# Shaping an antibody against an SRPBCC family protein

The target is an SRPBCC family protein from an Alphaproteobacteria bacterium. The site spans helical surface rich in proline and other nonpolar residues, a short piece of strand, and nearby loops. The binder is an antibody Fv with a heavy and a light chain. None of these antibodies has been made or assayed, so every structure and binding effect here is a prediction.

Target sequence: MHRLLHATAGFVVAAVLSCPAQAAVNDAAANGFSVTETAHIAAGPDKVYAELIAPSHWWSAAHSYSKDAANFSLDAKAGGCWTEKLPDGGAVCHLTVTFVDPGKSLVLHGGLGPLSGLGIAGALTYELKAANGGTDITMTYNVGGYLKDGLAAFAPPVDHVLGEQLARLKARIETGSPETK

Starting antibody: VH: EVQLQESGPSLVKPSQTLSLTCSVTGDSDSSDLWSWIRKFPGNKLEYMGYIFDDGDTGYHPSLKSRISITRDTSKNQHYLQLSSVTTEDTATYYCANGAMRYWGEGTLVTVSA VL: DIVLTQSPATLSVTPGDSVSLSCRASQSVKNLVHWYQQKSHESPRLLIKYASESVSGIPSRFSGSGSGTDFTLSINSVETEDFGMYFCQQSHSSYLTFGGGTKLEIK

Here is the predicted structure of the unmutated complex.
Amino acid sequence: MHRLLHATAGFVVAAVLSCPAQAAVNDAAANGFSVTETAHIAAGPDKVYAELIAPSHWWSAAHSYSKDAANFSLDAKAGGCWTEKLPDGGAVCHLTVTFVDPGKSLVLHGGLGPLSGLGIAGALTYELKAANGGTDITMTYNVGGYLKDGLAAFAPPVDHVLGEQLARLKARIETGSPETK
Amino acid sequence: EVQLQESGPSLVKPSQTLSLTCSVTGDSDSSDLWSWIRKFPGNKLEYMGYIFDDGDTGYHPSLKSRISITRDTSKNQHYLQLSSVTTEDTATYYCANGAMRYWGEGTLVTVSA
Amino acid sequence: DIVLTQSPATLSVTPGDSVSLSCRASQSVKNLVHWYQQKSHESPRLLIKYASESVSGIPSRFSGSGSGTDFTLSINSVETEDFGMYFCQQSHSSYLTFGGGTKLEIK
């Protein structure tokens, strides 16, 4: 039986939690794909938003160029960047902020990680809604562009990474540590 | 037009690290994503993980603490390491491209005392 | 994890018969199901992607269909080279899973 139980992540439940964390590829085609991650976080939307815009607190260093999450920052205003500082004075703007509604919504544009060099762009959207004494957060990444053999095969790896990061945000807020064990 | 070939030892002792190489030949410059899959006795297939050309990886949660996928683009090779193996890791190991259209021939690895 | 249940486990047919192989998902996977053939001593071969999309180089006698949790691979007029194992695979979840397989064998 290859049944992986997401009990610890998916069953933060009962009196405060009604919606387990979920990750799914919505659609995948040659010219693009869509992935959605959802979670219920046992904290109010303002606290969730404050951590969301501080990626150094929760984004995994394993999915970074510098391998040090302390190098991440996010300037949460239209035109601002989700930046990673690199050694020797370099920097990466991973995503550009295109919309903010503090405590409610954050939209960024760009190609995450391996997608950044491929003539590919996406819209990463976070939506926060107060629910059941906490916050329901939905993250959607809609990607489009050209790749010779099509983009569809990239959807599961992208879904995996993004689902992992949303779970780390939840853990950071609920326990003080982004580690999900 | 793309060919993949797995290589490495066919017999590994329990508690050791299984190490395999996938060599890619042919006109493969358009692929940016590579996968490892294994097939257990009894025809059960398990997706193990992936690597992008920039080195970014992702792994099946049940393997996360024991698996490492790496690459050497100058040699057109990527590598699988699985540490602390047990007899339950006995399987035929395949590498494939990201769409899993092109597969290697597979290599049987037996874990036995 | 999304479990894919394939039935029957073994299907015995005579060449020329038309057959259908079933794959049932434990939850909706939309159209994100793919079918593979694996003959003895060979690697898996992709036959159908996204439930019903044809793959270049695959004979037209192979077709796929599906609804929500139920997916079907159809082989119209089975040929002797079609005998072997058939697997479905889903890509709706980031944790890709395969079905247990159906063995297609000569009657």

Residues are numbered sequentially along each chain, without a standard antibody scheme. At the start, heavy Leu33, Tyr50 and Phe52 gather around the target's Pro157, while light CDR-L3 reaches from the target's Val25 to its His160. Each trial mutates the parent, meaning the best design so far, and is compared with it.

## Heavy CDR-H1 and CDR-H2

Trial 1 makes heavy T57A, and the result is a better predicted binder. Threonine only grazes the target's His63, and alanine does the same, so the contacts do not explain the gain. Ala57 is carried forward.

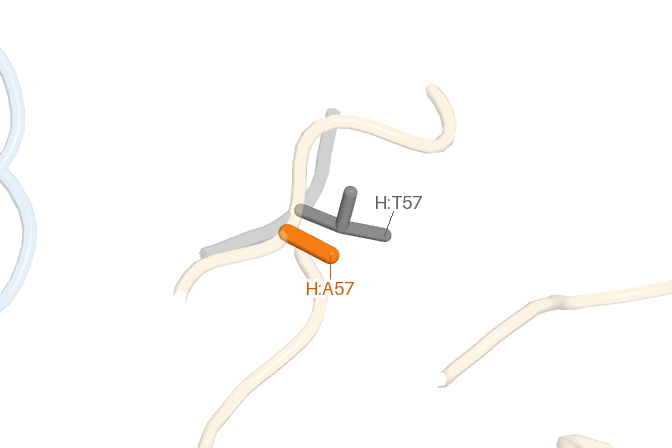
Heavy T57A, with the old side chain gray and the new one orange; target residues are blue in the close-ups, but none is near enough to be drawn here. These views use one predicted model apiece and draw its polar contacts as dashes; the description keeps to bonds found in a majority of the models.

Trial 2 combines heavy D29Q + D54M, giving an about equally good predicted binder. In CDR-H1, Asp29 forms a salt bridge with the target's Lys148, whereas the neutral glutamine finds no lasting partner. In CDR-H2, Met54 keeps the aspartate's contact with the target's Pro114 and also reaches its Tyr65. A loss and a gain may cancel, or neither may matter much. The parent stays.

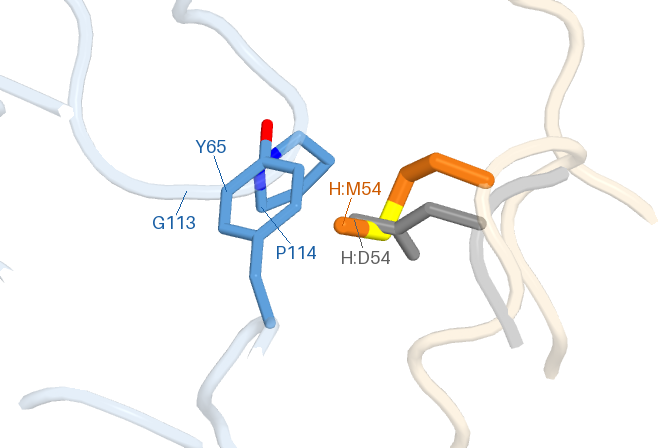
Heavy D54M beside the target's Tyr65, Gly113 and Pro114.

## Light CDR-L2 and CDR-L3

With light Y50F + S91K, trial 3 yields a poorer predicted binder. Removing the hydroxyl at position 50 leaves the ring against the target's Ala152 and adds contact with its Ala28. Lys91, like the serine before it, only brushes the target's Val25 and Pro156, and heavy Tyr50 loses its hydrogen bond to the target's Pro157 backbone. An unpaired charge near nonpolar residues could be costly, but the trial cannot separate the mutations. Neither is kept.

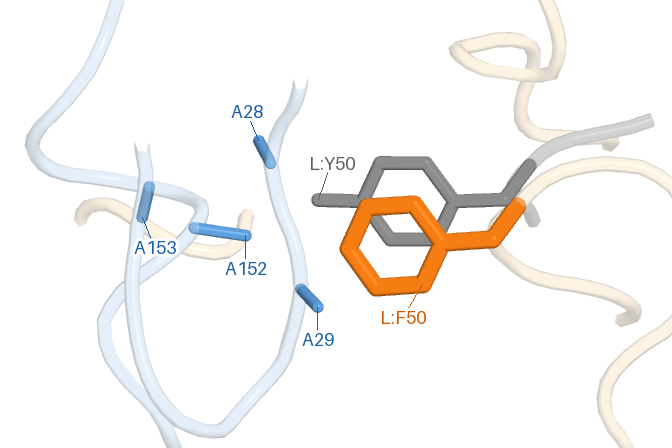
Light Y50F with the target's Ala28, Ala29, Ala152 and Ala153.

## Around the target's Pro114 and His63

Heavy D53Y, in trial 4, is a better predicted binder. Asp53 has no consistent contact with the target. Tyrosine lies against the target's Pro114 and Leu118 and hydrogen-bonds to the Pro114 backbone, while heavy Asp32 also comes to touch Leu118. Tyrosine probably suits this spot because it can both cover a nonpolar surface and pair with an exposed backbone group. Tyr53 joins the parent.

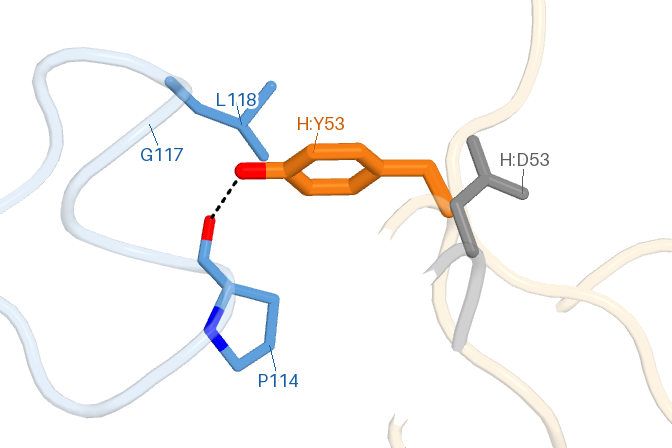
Heavy D53Y next to the target's Pro114, Gly117 and Leu118.

Trial 5 tries heavy D56G and produces a poorer predicted binder. Asp56 hydrogen-bonds to the target's His63, and glycine has no side chain to do so. Heavy Tyr50 picks up a hydrogen bond to the target's His160, while light Lys30 loses touch with its Asn26. The missing His63 bond is a plausible cause, and glycine may also loosen the loop. Asp56 remains.

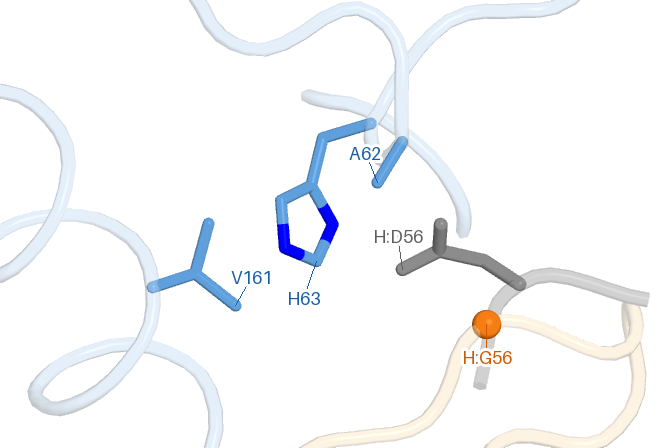
Heavy D56G near the target's Ala62, His63 and Val161.

## The target's Leu118 patch and His160 helix

In trial 6, heavy D32L + light Y95P gives a better predicted binder. Heavy Asp32 holds a charge against the target's Leu118 and Phe154. Leucine keeps those contacts and extends to the target's Leu147, a natural match for such a greasy patch. Light Pro95 gives up the tyrosine's contact with the target's His160.

The surroundings rearrange too. Light Ser94 leaves the target's Asp159 and hydrogen-bonds to its His160, as does the backbone of heavy Tyr59. Light Ser93 bonds to the target's Ala23 backbone, and heavy Leu33 loses contact with its Ala153. The gain could come from the leucine, from proline reshaping CDR-L3, or from both. Both are carried forward.

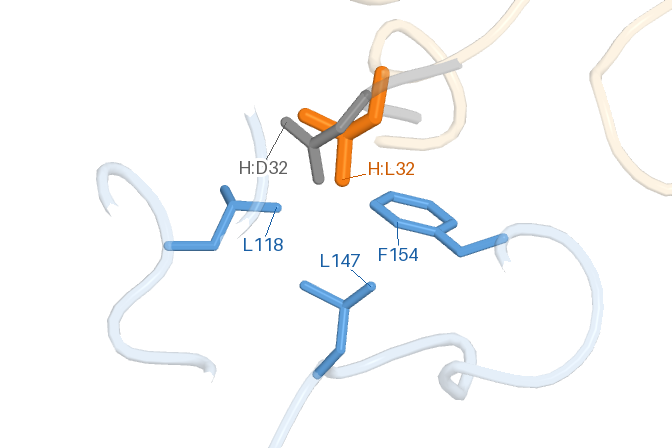
Heavy D32L among the target's Leu118, Leu147 and Phe154.

## Facing the target's Pro156 and Pro157

Light L96F makes trial 7 a poorer predicted binder. Leucine and phenylalanine both rest on the target's Pro156, so the larger ring finds no new partner, and light Lys30 loses its contact with the target's Asn26. The rigid ring may fit this space less well, though the contacts leave the cause uncertain. Leu96 stays.

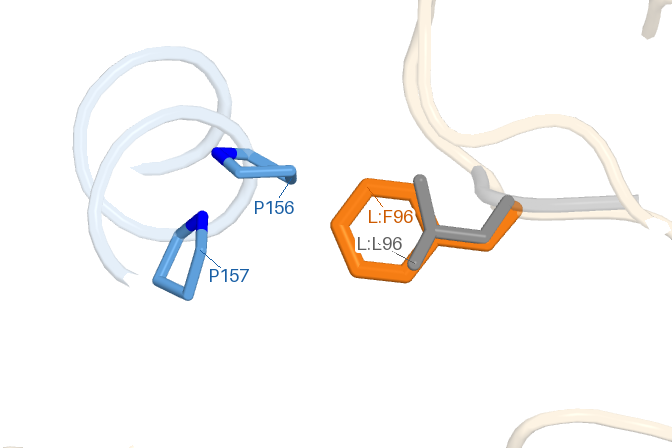
Light L96F by the target's Pro156 and Pro157.

Trial 8, heavy Y50N, is neither a better nor a poorer predicted binder. Tyr50 touches the target's Pro157 and His160 and hydrogen-bonds to the Pro157 backbone. Asparagine retains only the contact with Pro157. The ring and its hydrogen bond therefore seem dispensable here, which also cautions against blaming that bond for trial 3. The parent keeps tyrosine.

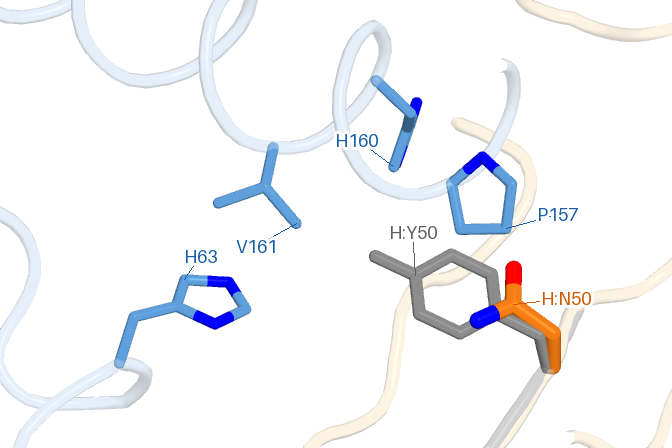
Heavy Y50N with the target's His63, Pro157, His160 and Val161.

## Between CDR-H2 and the CDR-L3 edge

Trial 9 pairs heavy Y53Q + light S93I, and a poorer predicted binder results. Gln53 keeps none of the tyrosine's contacts with the target's Pro114 and Leu118, and heavy Leu32 also parts from Leu118. Ile93 trades the serine's hydrogen bond to the target's Ala23 backbone for contact with its Ala24. Light Ser94 loses its bond to the target's His160, although heavy Tyr50 gains one. Given trial 4, losing Tyr53 is the likelier cause, but it is not isolated here. Both mutations are dropped.

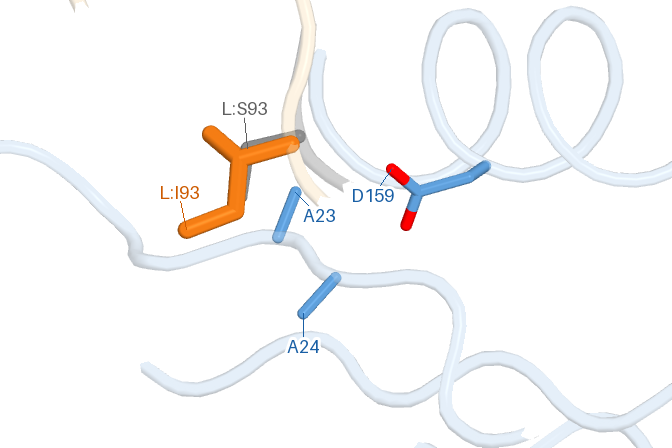
Light S93I alongside the target's Ala23, Ala24 and Asp159.

Light S93R alone, in trial 10, is about as good a predicted binder as the parent. Arginine preserves the hydrogen bond to the target's Ala23 backbone, adds one to its Gln22 and touches its Ala24. Light His92 gains a bond to the target's Val25 backbone as well. These additions bring no clear benefit, perhaps because water competes for polar groups at the edge of an interface. Ser93 stays.

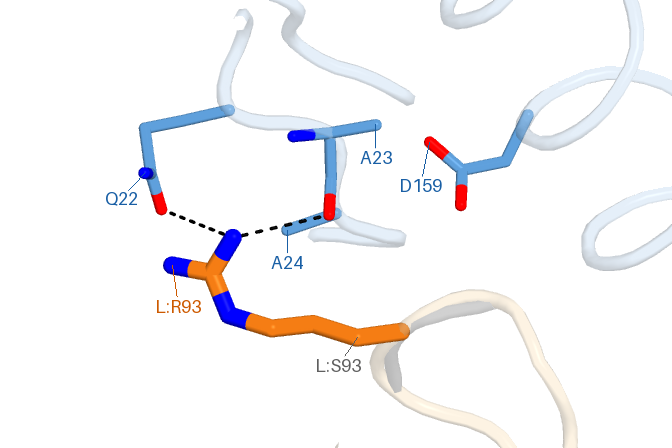
Light S93R with the target's Gln22, Ala23, Ala24 and Asp159.

Trial 11 introduces heavy G58R, a far poorer predicted binder. Glycine sits just within reach of the target's His160. Arginine hydrogen-bonds to that histidine, but the antibody settles into a different position. Heavy Leu32 exchanges the target's Leu147 for its Pro114, and heavy Tyr50 loses its Pro157 bond and His160 contact. Heavy Asp54 gains a bond to the target's His63, while heavy Asp56 ends up near the like charge of its Glu164. There is probably too little room for so long a side chain, and Gly58 is retained.

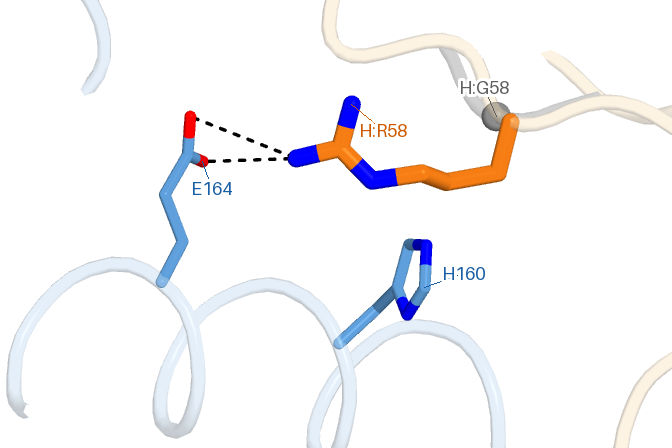
Heavy G58R near the target's His160 and Glu164, with the old binder laid onto the new pose.

With light S93T, trial 12 gives a comparable predicted binder. Threonine has a hydroxyl too, yet it loses the hydrogen bond to the target's Ala23 and only skims Ala23, Ala24 and Asp159. That bond appears to contribute little. The parent is unchanged.

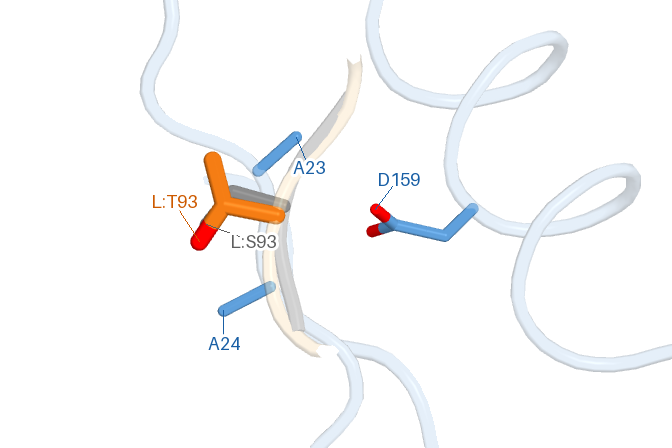
Light S93T beside the target's Ala23, Ala24 and Asp159.

## The target's Pro114 flank and Ala23 strand

Heavy F52P + A99G, in trial 13, is a much poorer predicted binder. Phe52 spans the target's Pro114, Phe154 and Pro157, but proline reaches only Pro114. In CDR-H3, Gly99 grazes the target's Ala153 just as alanine does.

Neighbours suffer as well: heavy Asp54 loses the target's Pro114, and heavy Asp56 and Tyr59 lose their bonds to its His63 and His160. New contacts, including a salt bridge from Asp56 to the target's Lys67, do not make up for this. Removing the central ring and distorting CDR-H2 is the likeliest explanation, though Gly99 may contribute. Neither mutation is kept.

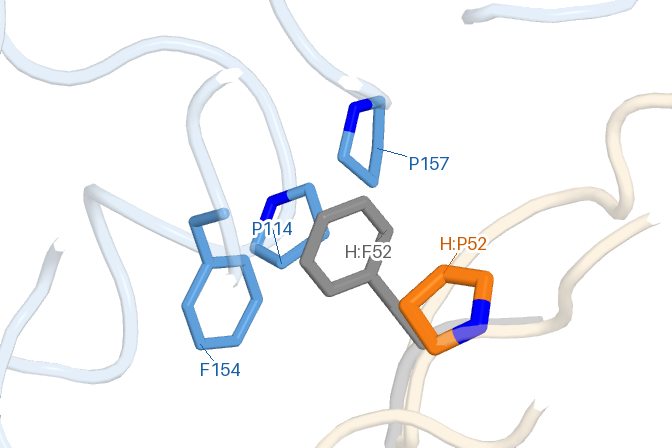
Heavy F52P with the target's Pro114, Phe154 and Pro157.

Trial 14 makes light S93A, which is an equivalent predicted binder. Alanine drops the hydrogen bond and lies only loosely near the target's Ala23 and Asp159. Heavy Leu33 regains the target's Ala153, and light His92 adds a bond to its Val25 backbone. Since arginine, threonine and alanine all perform like serine, this position looks tolerant. Ser93 stays.

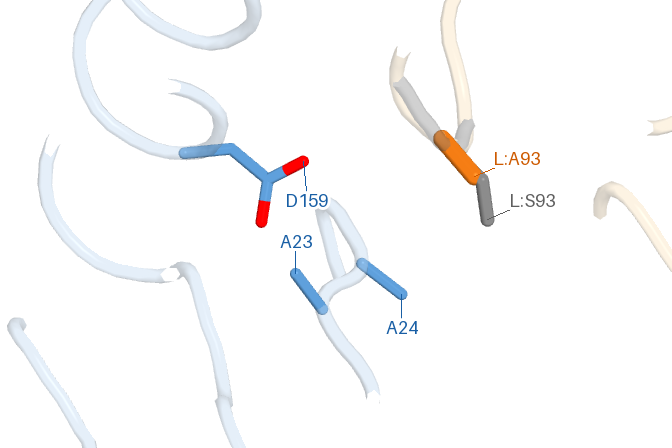
Light S93A near the target's Ala23, Ala24 and Asp159.

Heavy D54E leaves trial 15 a similar predicted binder to the parent. Glutamate carries the same charge on a longer side chain and touches the target's Pro114, as aspartate does. The extra reach finds nothing new, and Asp54 remains.

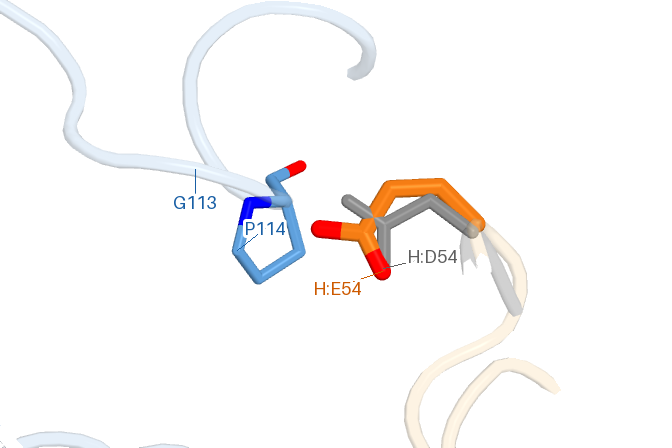
Heavy D54E by the target's Gly113 and Pro114.

## The whole interface

The best design is the one from trial 6, carrying heavy D32L + D53Y + T57A and light Y95P. It is a far better predicted binder than the starting antibody, and its interface is modelled with confidence.

Final antibody: VH: EVQLQESGPSLVKPSQTLSLTCSVTGDSDSSLLWSWIRKFPGNKLEYMGYIFYDGDAGYHPSLKSRISITRDTSKNQHYLQLSSVTTEDTATYYCANGAMRYWGEGTLVTVSA VL: DIVLTQSPATLSVTPGDSVSLSCRASQSVKNLVHWYQQKSHESPRLLIKYASESVSGIPSRFSGSGSGTDFTLSINSVETEDFGMYFCQQSHSSPLTFGGGTKLEIK

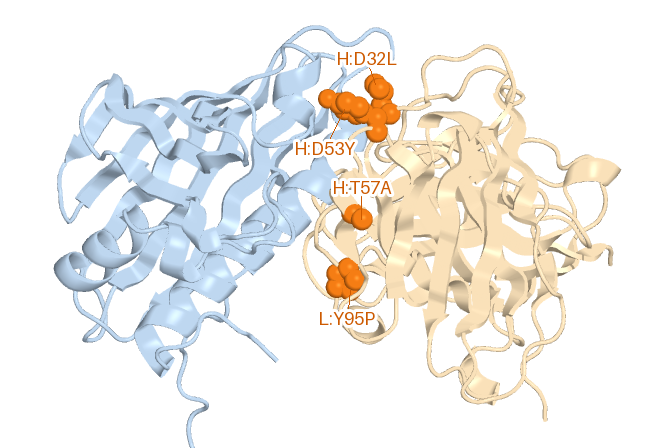
The final complex, with the target pale blue, the binder pale orange and the side chains that differ from the start shown as orange spheres.

## What this target wants

The predictions favor nonpolar coverage of the target's Pro114, Leu118, Leu147, Phe154 and Pro157. Tyrosine at heavy 53 has the most direct support, combining a ring with a hydrogen bond to the target's backbone. An aromatic ring at heavy 52 and leucine at heavy 32 also look well suited, though both were changed only alongside other mutations, as was proline at light 95.

Around this core, the predictions favor aspartate at heavy 56 for the target's His63, leucine at light 96 for its Pro156, and the small residues alanine and glycine at heavy 57 and 58. Heavy 50, heavy 54 and light 93 tolerate some change without a predicted gain.

They argue against arginine at heavy 58, phenylalanine at light 96 and glycine at heavy 56, and less directly against removing the rings at heavy 52 and 53. An added hydrogen bond alone is no guarantee of a better predicted binder, particularly when it displaces the rest of the interface.